A tyrosine on one of its helices marks the binding site on YjbL, a UPF0738 protein from Bacillus subtilis. The site also takes in nearby glutamates, a partly hydrophobic set of strands and polar loops.

Target sequence: MQNRIEILNATLSDDQLRLACQTEGNEAERKPSGQMLVDSDHFAFVYILELADSFEYVIIKEHVWPELKQAHAQKIPVVLEAGDQTIELAGLHEELEYLLENIKDNANYGEEMEEKVKRVFL

Starting nanobody sequence: EVQLVESGGGLVQPGGSLRLSCAASGFTFSNYDMYWVRQAPGKGLEWVSEIRALRNTIKYPQSVRGRFTISRDNAKNTLYLQMNSLRPEDTAVYYCAKGGEGFSLEGFLEGTGVRGQGTLVTVSS

Predicted starting complex, target first:
């Protein structure tokens, strides 16, 4: 089992950006970590969820980025719908702001990742 | 040519302290986010700490917050992890890892990405 959560689609409203995914049913309680990583090889932002003794990785690929940009502009809360749980991805906007600034200013994520991010977000 | 070499592991009693070092070469160390991860016997890799290149922002999971401190010395191309109040569940091989170009979640979780060979920390009474 990969502990990966792939996002199927994103639905933006005035109150929330809702990320829909396939989960493996009723897992243990998931807590937002407030941390995101950049997967430069697969062109994704990765938000980390904490479980009691493990992590899950929410994979936010390019097809979500247009909606994510809109939510980020207005700091609309981003929530993950995982089975019976709805989890706000706390701190996501602060993390995304850092990652966008880092990609813009330092150029260390590879040319293709940087180009894709700039095309959508900058 | 990117090389990361961890050191400082050893055997320590519960409640003790260790300081890990990671010597980096083959890239401009100061430009990259750096990580510590660990792998306990029979388990997958667990994120332990991150220190960011821009603004030197530092992040920890709850399992180590307040006990572990990551730091970097860009002049020496060295990453550190100060581990205090060690517990038996901290027993693991500890690796440092480089972010940025060439980083993938799969490589990070499976140990096939840009990381060192590890240093063993054993916490046992």
């Amino acid at each position: 089992m990969q502990n990966r959560i792939e996002i199927l689609n994103a639905t933006l409203s005035d109150d929330q950006l809702r990320l829909a995914c396939q989960t493996e049913g009723n897992e243990a309680e998931r807590k937002p970590s407030g941390q995101m990583l950049v997967d430069s090889d697969h062109f994704a932002f990765v938000y980390i969820l904490e479980l009691a003794d493990s992590f899950e990785y929410v994979i936010i690929k390019e097809h979500v980025w247009p909606e994510l940009k809109q939510a980020h502009a207005q700091k609309i809360p981003v929530v993950l719908e995982a089975g019976d749980q709805t989890i706000e991805l706390a701190g996501l906007h602060e993390e995304l702001e850092y990652l966008l600034e880092n990609i813009k200013d330092n150029a260390n994520y590879g040319e293709e990742m940087e180009e894709k991010v700039k095309r959508v977000f900058l | 040519e990117v090389q990361l070499v961890e050191s400082g592991g050893g055997l320590v009693q519960p409640g003790g302290s260790l300081r890990l070092s990671c010597a980096a070469s083959g890239f401009t160390f100061s430009n990259y986010d750096m990580y510590w991860v660990r792998q306990a016997p029979g388990k997958g890799l667990e994120w332990v700490s991150e220190i960011r290149a821009l603004r030197n922002t530092i992040k920890y999971p709850q399992s180590v917050r307040g006990r572990f401190t990551i730091s970097r010395d860009n002049a020496k191309n060295t990453l550190y992890l100060q581990m205090n109040s060690l517990r038996p569940e901290d027993t693991a091989v500890y690796y440092c890892a480089k972010g940025g170009e060439g980083f993938s979640l799969e490589g990070f979780l499976e140990g096939t990405g840009v990381r060192g060979q590890g240093t063993l920390v054993t916490v046992s009474s």

All structures and binding outcomes here were computed, and none was measured in an experiment. Residues are numbered sequentially along each chain, without an antibody numbering scheme.

At the start, the binder's CDR1 and CDR2 met that tyrosine, Tyr98, and its framework rested on target Phe55. CDR3 ran along target Leu37 to Asp41 and reached the loop around Asn108. This design served as the first lead.

## Variant 1: G102N and F103V

With G102N and F103V, both in CDR3, the nanobody was predicted to bind worse. Binder Phe103 had lain against target Leu37 and Val38 and made backbone hydrogen bonds with Ser40 and Asp41, while binder Gly102 only grazed Asp41. No reliable pose emerged. Valine may have covered too little hydrophobic surface, or asparagine may have strained the loop.

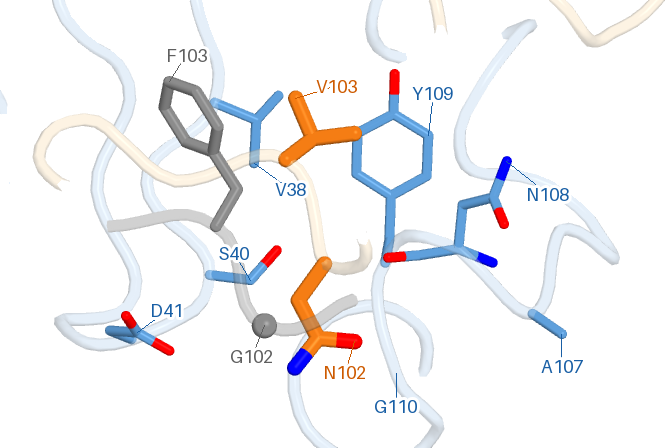
G102N and F103V near target Val38, Ser40, Asp41 and Asn108, with old side chains in gray, new ones in orange and target residues in blue. The close-ups each come from a single predicted structure, whose polar contacts are dashed; a bond that most other predictions lack is treated as absent in the text.

## Variant 2: F103E and L105E

Predicted binding was far worse after F103E and L105E. Like Phe103, binder Leu105 had covered nonpolar surface, in its case target Val46 and Tyr57. The variant could not be placed with confidence, but two glutamates probably suited neither these hydrophobic patches nor the target's acidic Asp39 and Asp41.

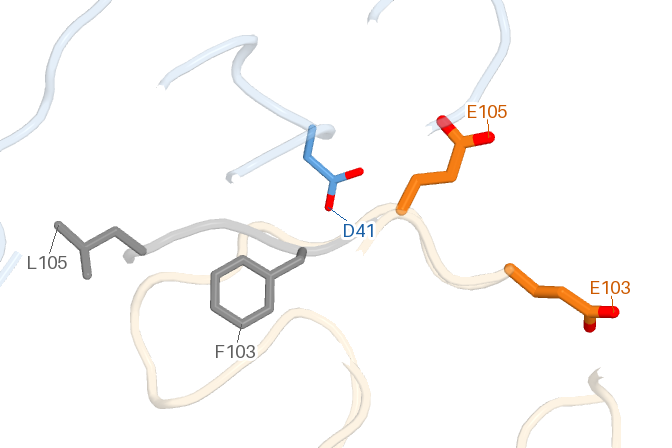
F103E and L105E with target Asp41, the old binder overlaid on the new pose.

## Variant 3: G102H and S104I

The CDR3 variant carrying G102H and S104I was predicted to bind far worse. Binder Ser104 had rested on target Asp41, which Gly102 just brushed, and the new arrangement was uncertain. Histidine may have crowded the loop, and isoleucine offers a carboxylate no hydrogen bond.

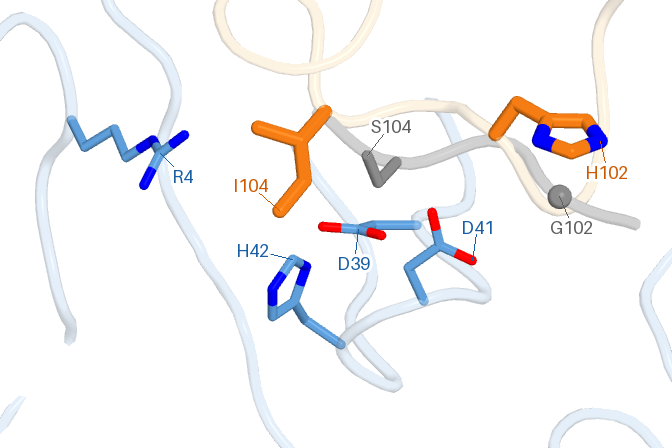
G102H and S104I beside target Arg4, Asp39, Asp41 and His42.

## Variant 4: D33I and G100L

Combining D33I in CDR1 with G100L in CDR3 gave a design predicted to bind far worse. Binder Asp33 had hydrogen-bonded to target Tyr98, which an isoleucine side chain cannot do. Binder Gly100 had sat just within reach of target Ser40, Asn108 and Tyr109, perhaps with no room for leucine. There was no dependable pose to check either explanation.

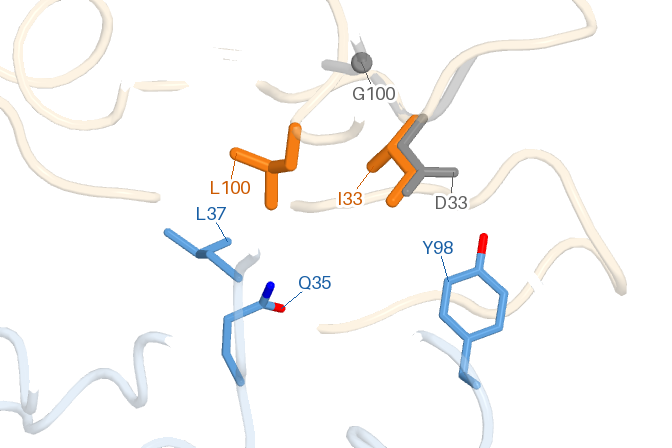
D33I and G100L with target Gln35, Leu37 and Tyr98, the old binder overlaid on the new pose.

## Variant 5: N31D and N56S

N31D in CDR1 and N56S in CDR2 left predicted binding about the same. Binder residue 31 bonded to target Asn108 through its backbone, and aspartate kept that bond. Residue 56 had no lasting contact in either form. The starting design remained the current lead.

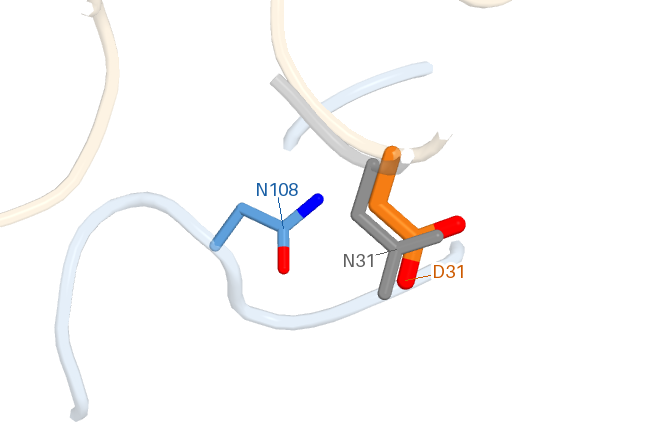
N31D next to target Asn108.

## Variant 6: K59Q and E101F

The variant with K59Q in CDR2 and E101F in CDR3 was predicted to bind worse. Binder Lys59 had formed a salt bridge with target Glu95 and contacted Gly34 and Gln35. Binder Glu101 had paired its backbone with that of target Asn108. The new pose was unreliable, so the lost positive charge and the bulky ring are both only possible causes.

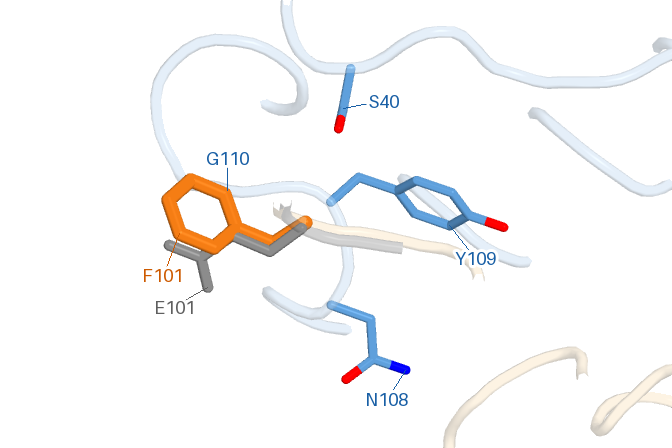
E101F among target Ser40, Asn108, Tyr109 and Gly110.

## Variant 7: R52V and S104N

R52V in CDR2 with S104N in CDR3 made little difference to predicted binding. Binder Arg52 had engaged target Glu95, Tyr98 and the Met36 backbone, whereas valine merely skimmed Asn102. Binder Asn104 added a hydrogen bond to target Asp41 and contact with His42. Gain and loss may have cancelled, and neither mutation was kept.

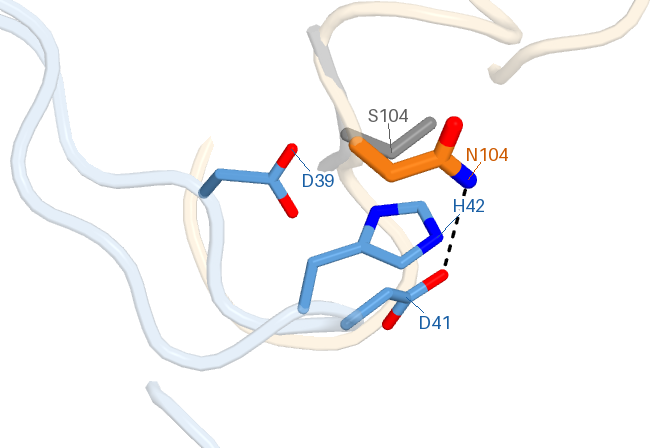
S104N with target Asp39, Asp41 and His42.

## Variant 8: N31D and T57K

Pairing N31D with T57K produced a variant predicted to bind about as well as the current lead. Binder Asp31 again held the backbone bond to target Asn108, and CDR2 position 57 made no consistent contact as threonine or lysine. The lead was unchanged.

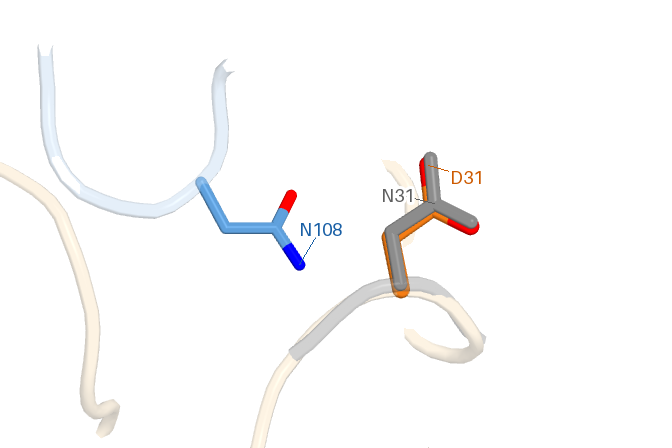
N31D and target Asn108.

## Variant 9: E50T and L54I

With the CDR2 mutations E50T and L54I, the nanobody was predicted to bind far better. Binder Thr50 kept glutamate's hydrogen bond to target Gln35 and also nestled against it. Binder Leu54 had spread across target Tyr98, Glu101 and Asn102, while Ile54 touched only Tyr98, to which the backbone of binder Ala53 now bonded.

Removing a negative charge facing an acidic target may have helped, as may a better seating of CDR2 on the tyrosine. Their shares could not be separated, and both mutations passed into the current lead.

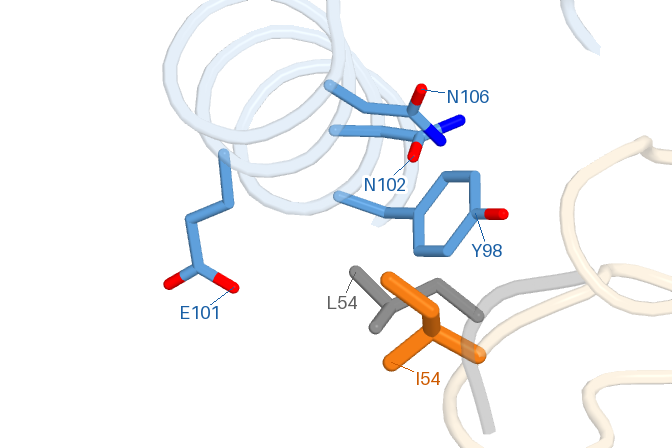
L54I with target Tyr98, Glu101, Asn102 and Asn106.

## Variant 10: T50S and E101D

Predicted binding held level after T50S and E101D. Binder Ser50 retained the hydrogen bond to target Gln35 without threonine's packing, and binder Asp101 reproduced glutamate's contacts with target Asn108 and Tyr109. Shorter side chains seemed adequate, but the current lead stayed.

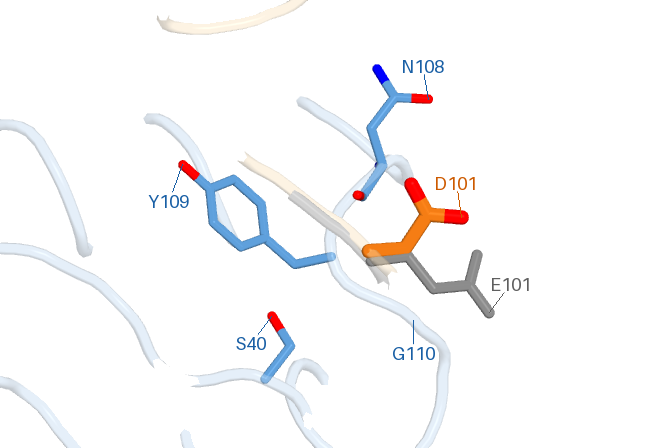
E101D beside target Ser40, Asn108, Tyr109 and Gly110.

## Variant 11: I54G and G100S

The design bearing I54G and G100S was predicted to bind far worse. Glycine gave up the contact of binder Ile54 with target Tyr98, which also lost its bond to binder Ala53 and its packing with Asp33. Binder Ser100 kept a backbone bond to target Ser40 and added contact with Asn108 and Tyr109. The loosened hold on Tyr98 seems the likelier cause, though serine may have contributed.

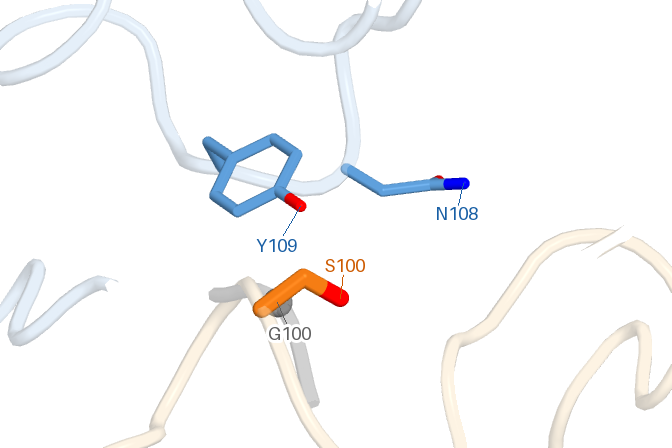
G100S with target Asn108 and Tyr109.

## Variant 12: D33E and T112S

D33E and T112S brought no real change in predicted binding. Binder Asp33 had bonded to target Tyr98 and Tyr109, and the longer glutamate kept only Tyr109. CDR3 position 112 stayed off the interface. Binder Ala53 and Ile54 also lost contact with Tyr98, possibly offset by a new salt bridge from binder Glu110 to target Arg4. The pair was not retained.

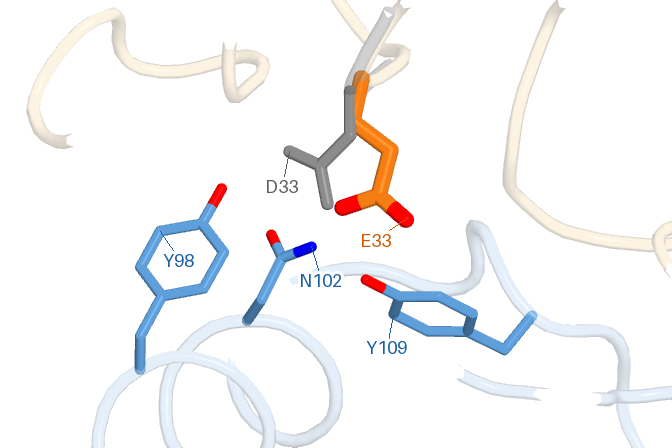
D33E near target Tyr98, Asn102 and Tyr109.

## Variant 13: E101D and F108W

Carrying E101D and F108W in CDR3, the nanobody was predicted to bind slightly better. Binder Asp101 preserved the existing contacts. Binder Phe108 had touched target Leu37, and tryptophan extended to Tyr57 as well, adding packing and a hydrogen bond. Its larger ring and NH donor plausibly explain the small gain, although it was never tested alone. Both mutations joined the current lead.

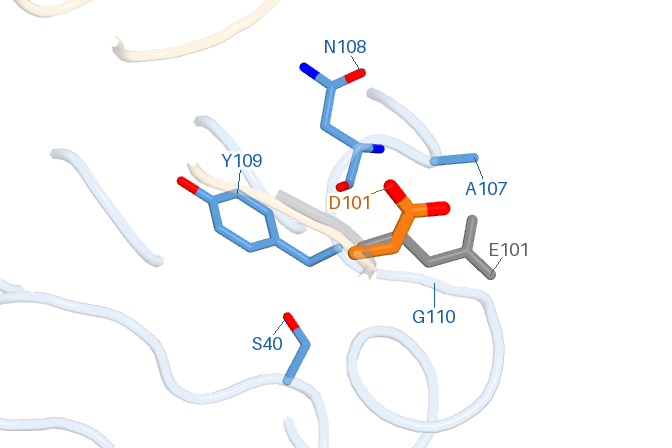
E101D with target Ser40 and Ala107 to Gly110.

## Variant 14: R55Y and F103W

The R55Y and F103W variant was predicted to bind much like the current lead. In CDR2, Arg55's salt bridge to target Glu101 gave way to a glancing contact with Tyr98. Binder Trp103 still covered target Leu37 and Val38 and also reached Asp39, perhaps making up the loss. Neither mutation went forward.

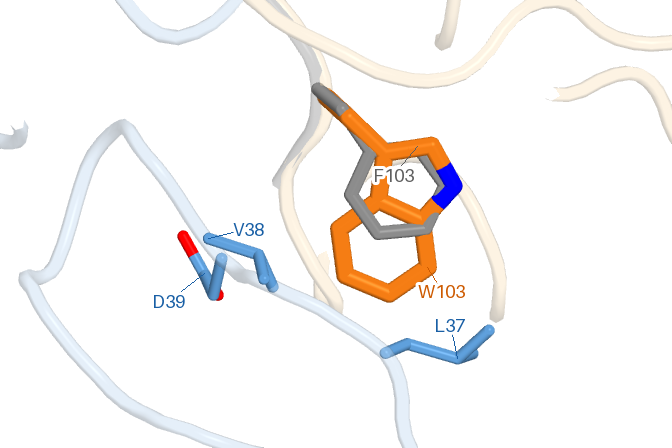
F103W with target Leu37, Val38 and Asp39.

## Variant 15: T50S and I58E

T50S together with I58E, both in CDR2, was predicted to bind better. Binder Ser50 kept the hydrogen bond to target Gln35 but shed the packing, and position 58 had no stable contact before or after. Binder Arg52 lost its bond to the target's Met36 backbone. These contacts do not explain the improvement. This variant became the current lead.

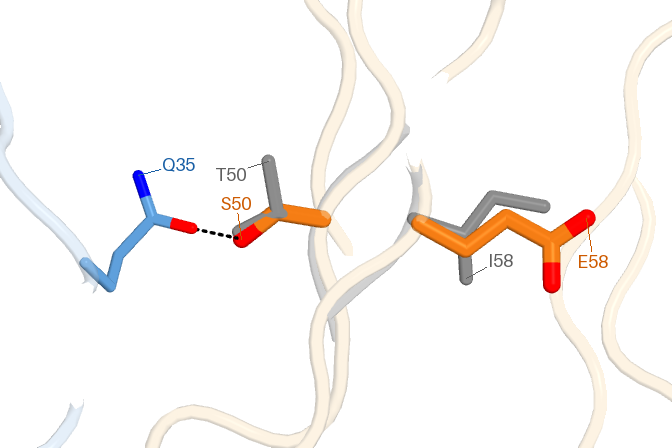
T50S and I58E with target Gln35.

## Variant 16: N31D and D101P

After N31D and D101P, the design was predicted to bind far worse. Binder residues 31 and 101 both lost their backbone bonds to target Asn108, and Pro101 lay against target Ala107 and Gly110 instead. Since N31D had been tolerated in earlier pairings, suspicion falls on proline, which lacks a backbone NH and restricts the loop's shape.

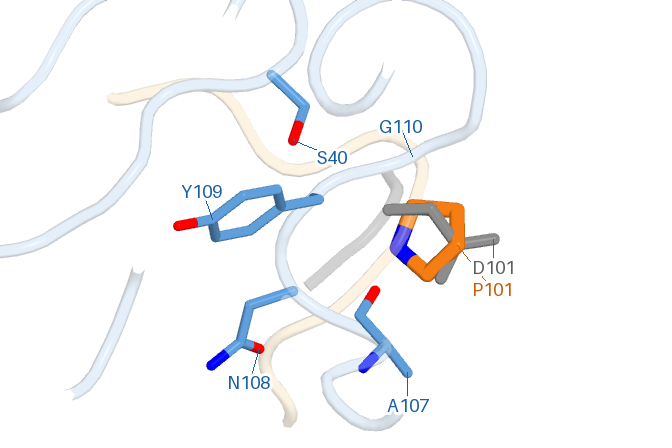
D101P near target Ser40 and Ala107 to Gly110.

## Variant 17: D33W and G102H

D33W with G102H made predicted binding far worse. The pose shifted: binder Trp33 met target Gln35 and Ile48, where aspartate had held Tyr98, and binder His102 engaged target Leu37, Val38 and Tyr109, where glycine had grazed Ser40 and Asp41. Binder Asn31 and Tyr32 came off target Asn108. The larger side chains probably did not fit the original pose.

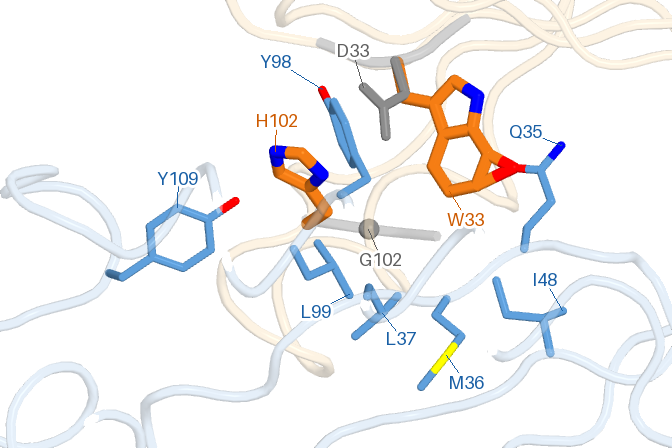
D33W and G102H with target Gln35, Leu37, Ile48, Tyr98 and Tyr109, the old binder overlaid on the new pose.

## The final design and what the site favors

Variant 15 was the best overall and was predicted to bind far better than the starting nanobody, from which it differed by E50S, L54I, I58E, E101D and F108W. Its interface was modelled with confidence.

Final sequence: EVQLVESGGGLVQPGGSLRLSCAASGFTFSNYDMYWVRQAPGKGLEWVSSIRAIRNTEKYPQSVRGRFTISRDNAKNTLYLQMNSLRPEDTAVYYCAKGGDGFSLEGWLEGTGVRGQGTLVTVSS

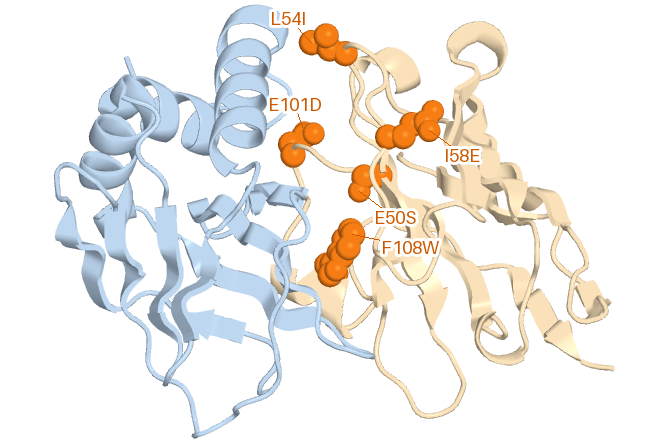
The final complex, with the target in pale blue, the binder in pale orange and side chains that differ from the start as orange spheres.

The predictions favored a binder that surrounded target Tyr98, using a hydrogen-bonding carboxylate at position 33, the backbone of Ala53 and a branched hydrophobic residue at 54. At binder position 50, they favored a small hydroxyl side chain facing target Gln35. Binder Arg52, Arg55 and Lys59 complemented target Glu95 and Glu101, though each arginine was replaced in a paired mutation without net cost.

In CDR3, they favored aromatic residues at 103 and 108 and leucine at 105 to cover target Leu37, Val38, Val46 and Tyr57. Position 104 suited a small polar residue beside target Asp41, and 101 a residue whose backbone could pair with target Asn108. Framework Glu46, Trp47 and Pro61 covered target Phe55 but were never varied.

Because all mutations came in pairs, the cautions are inferences. The predictions argued against bulk at binder positions 33, 100 and 102, acidic residues at 103 and 105, glycine at 54 and proline at 101.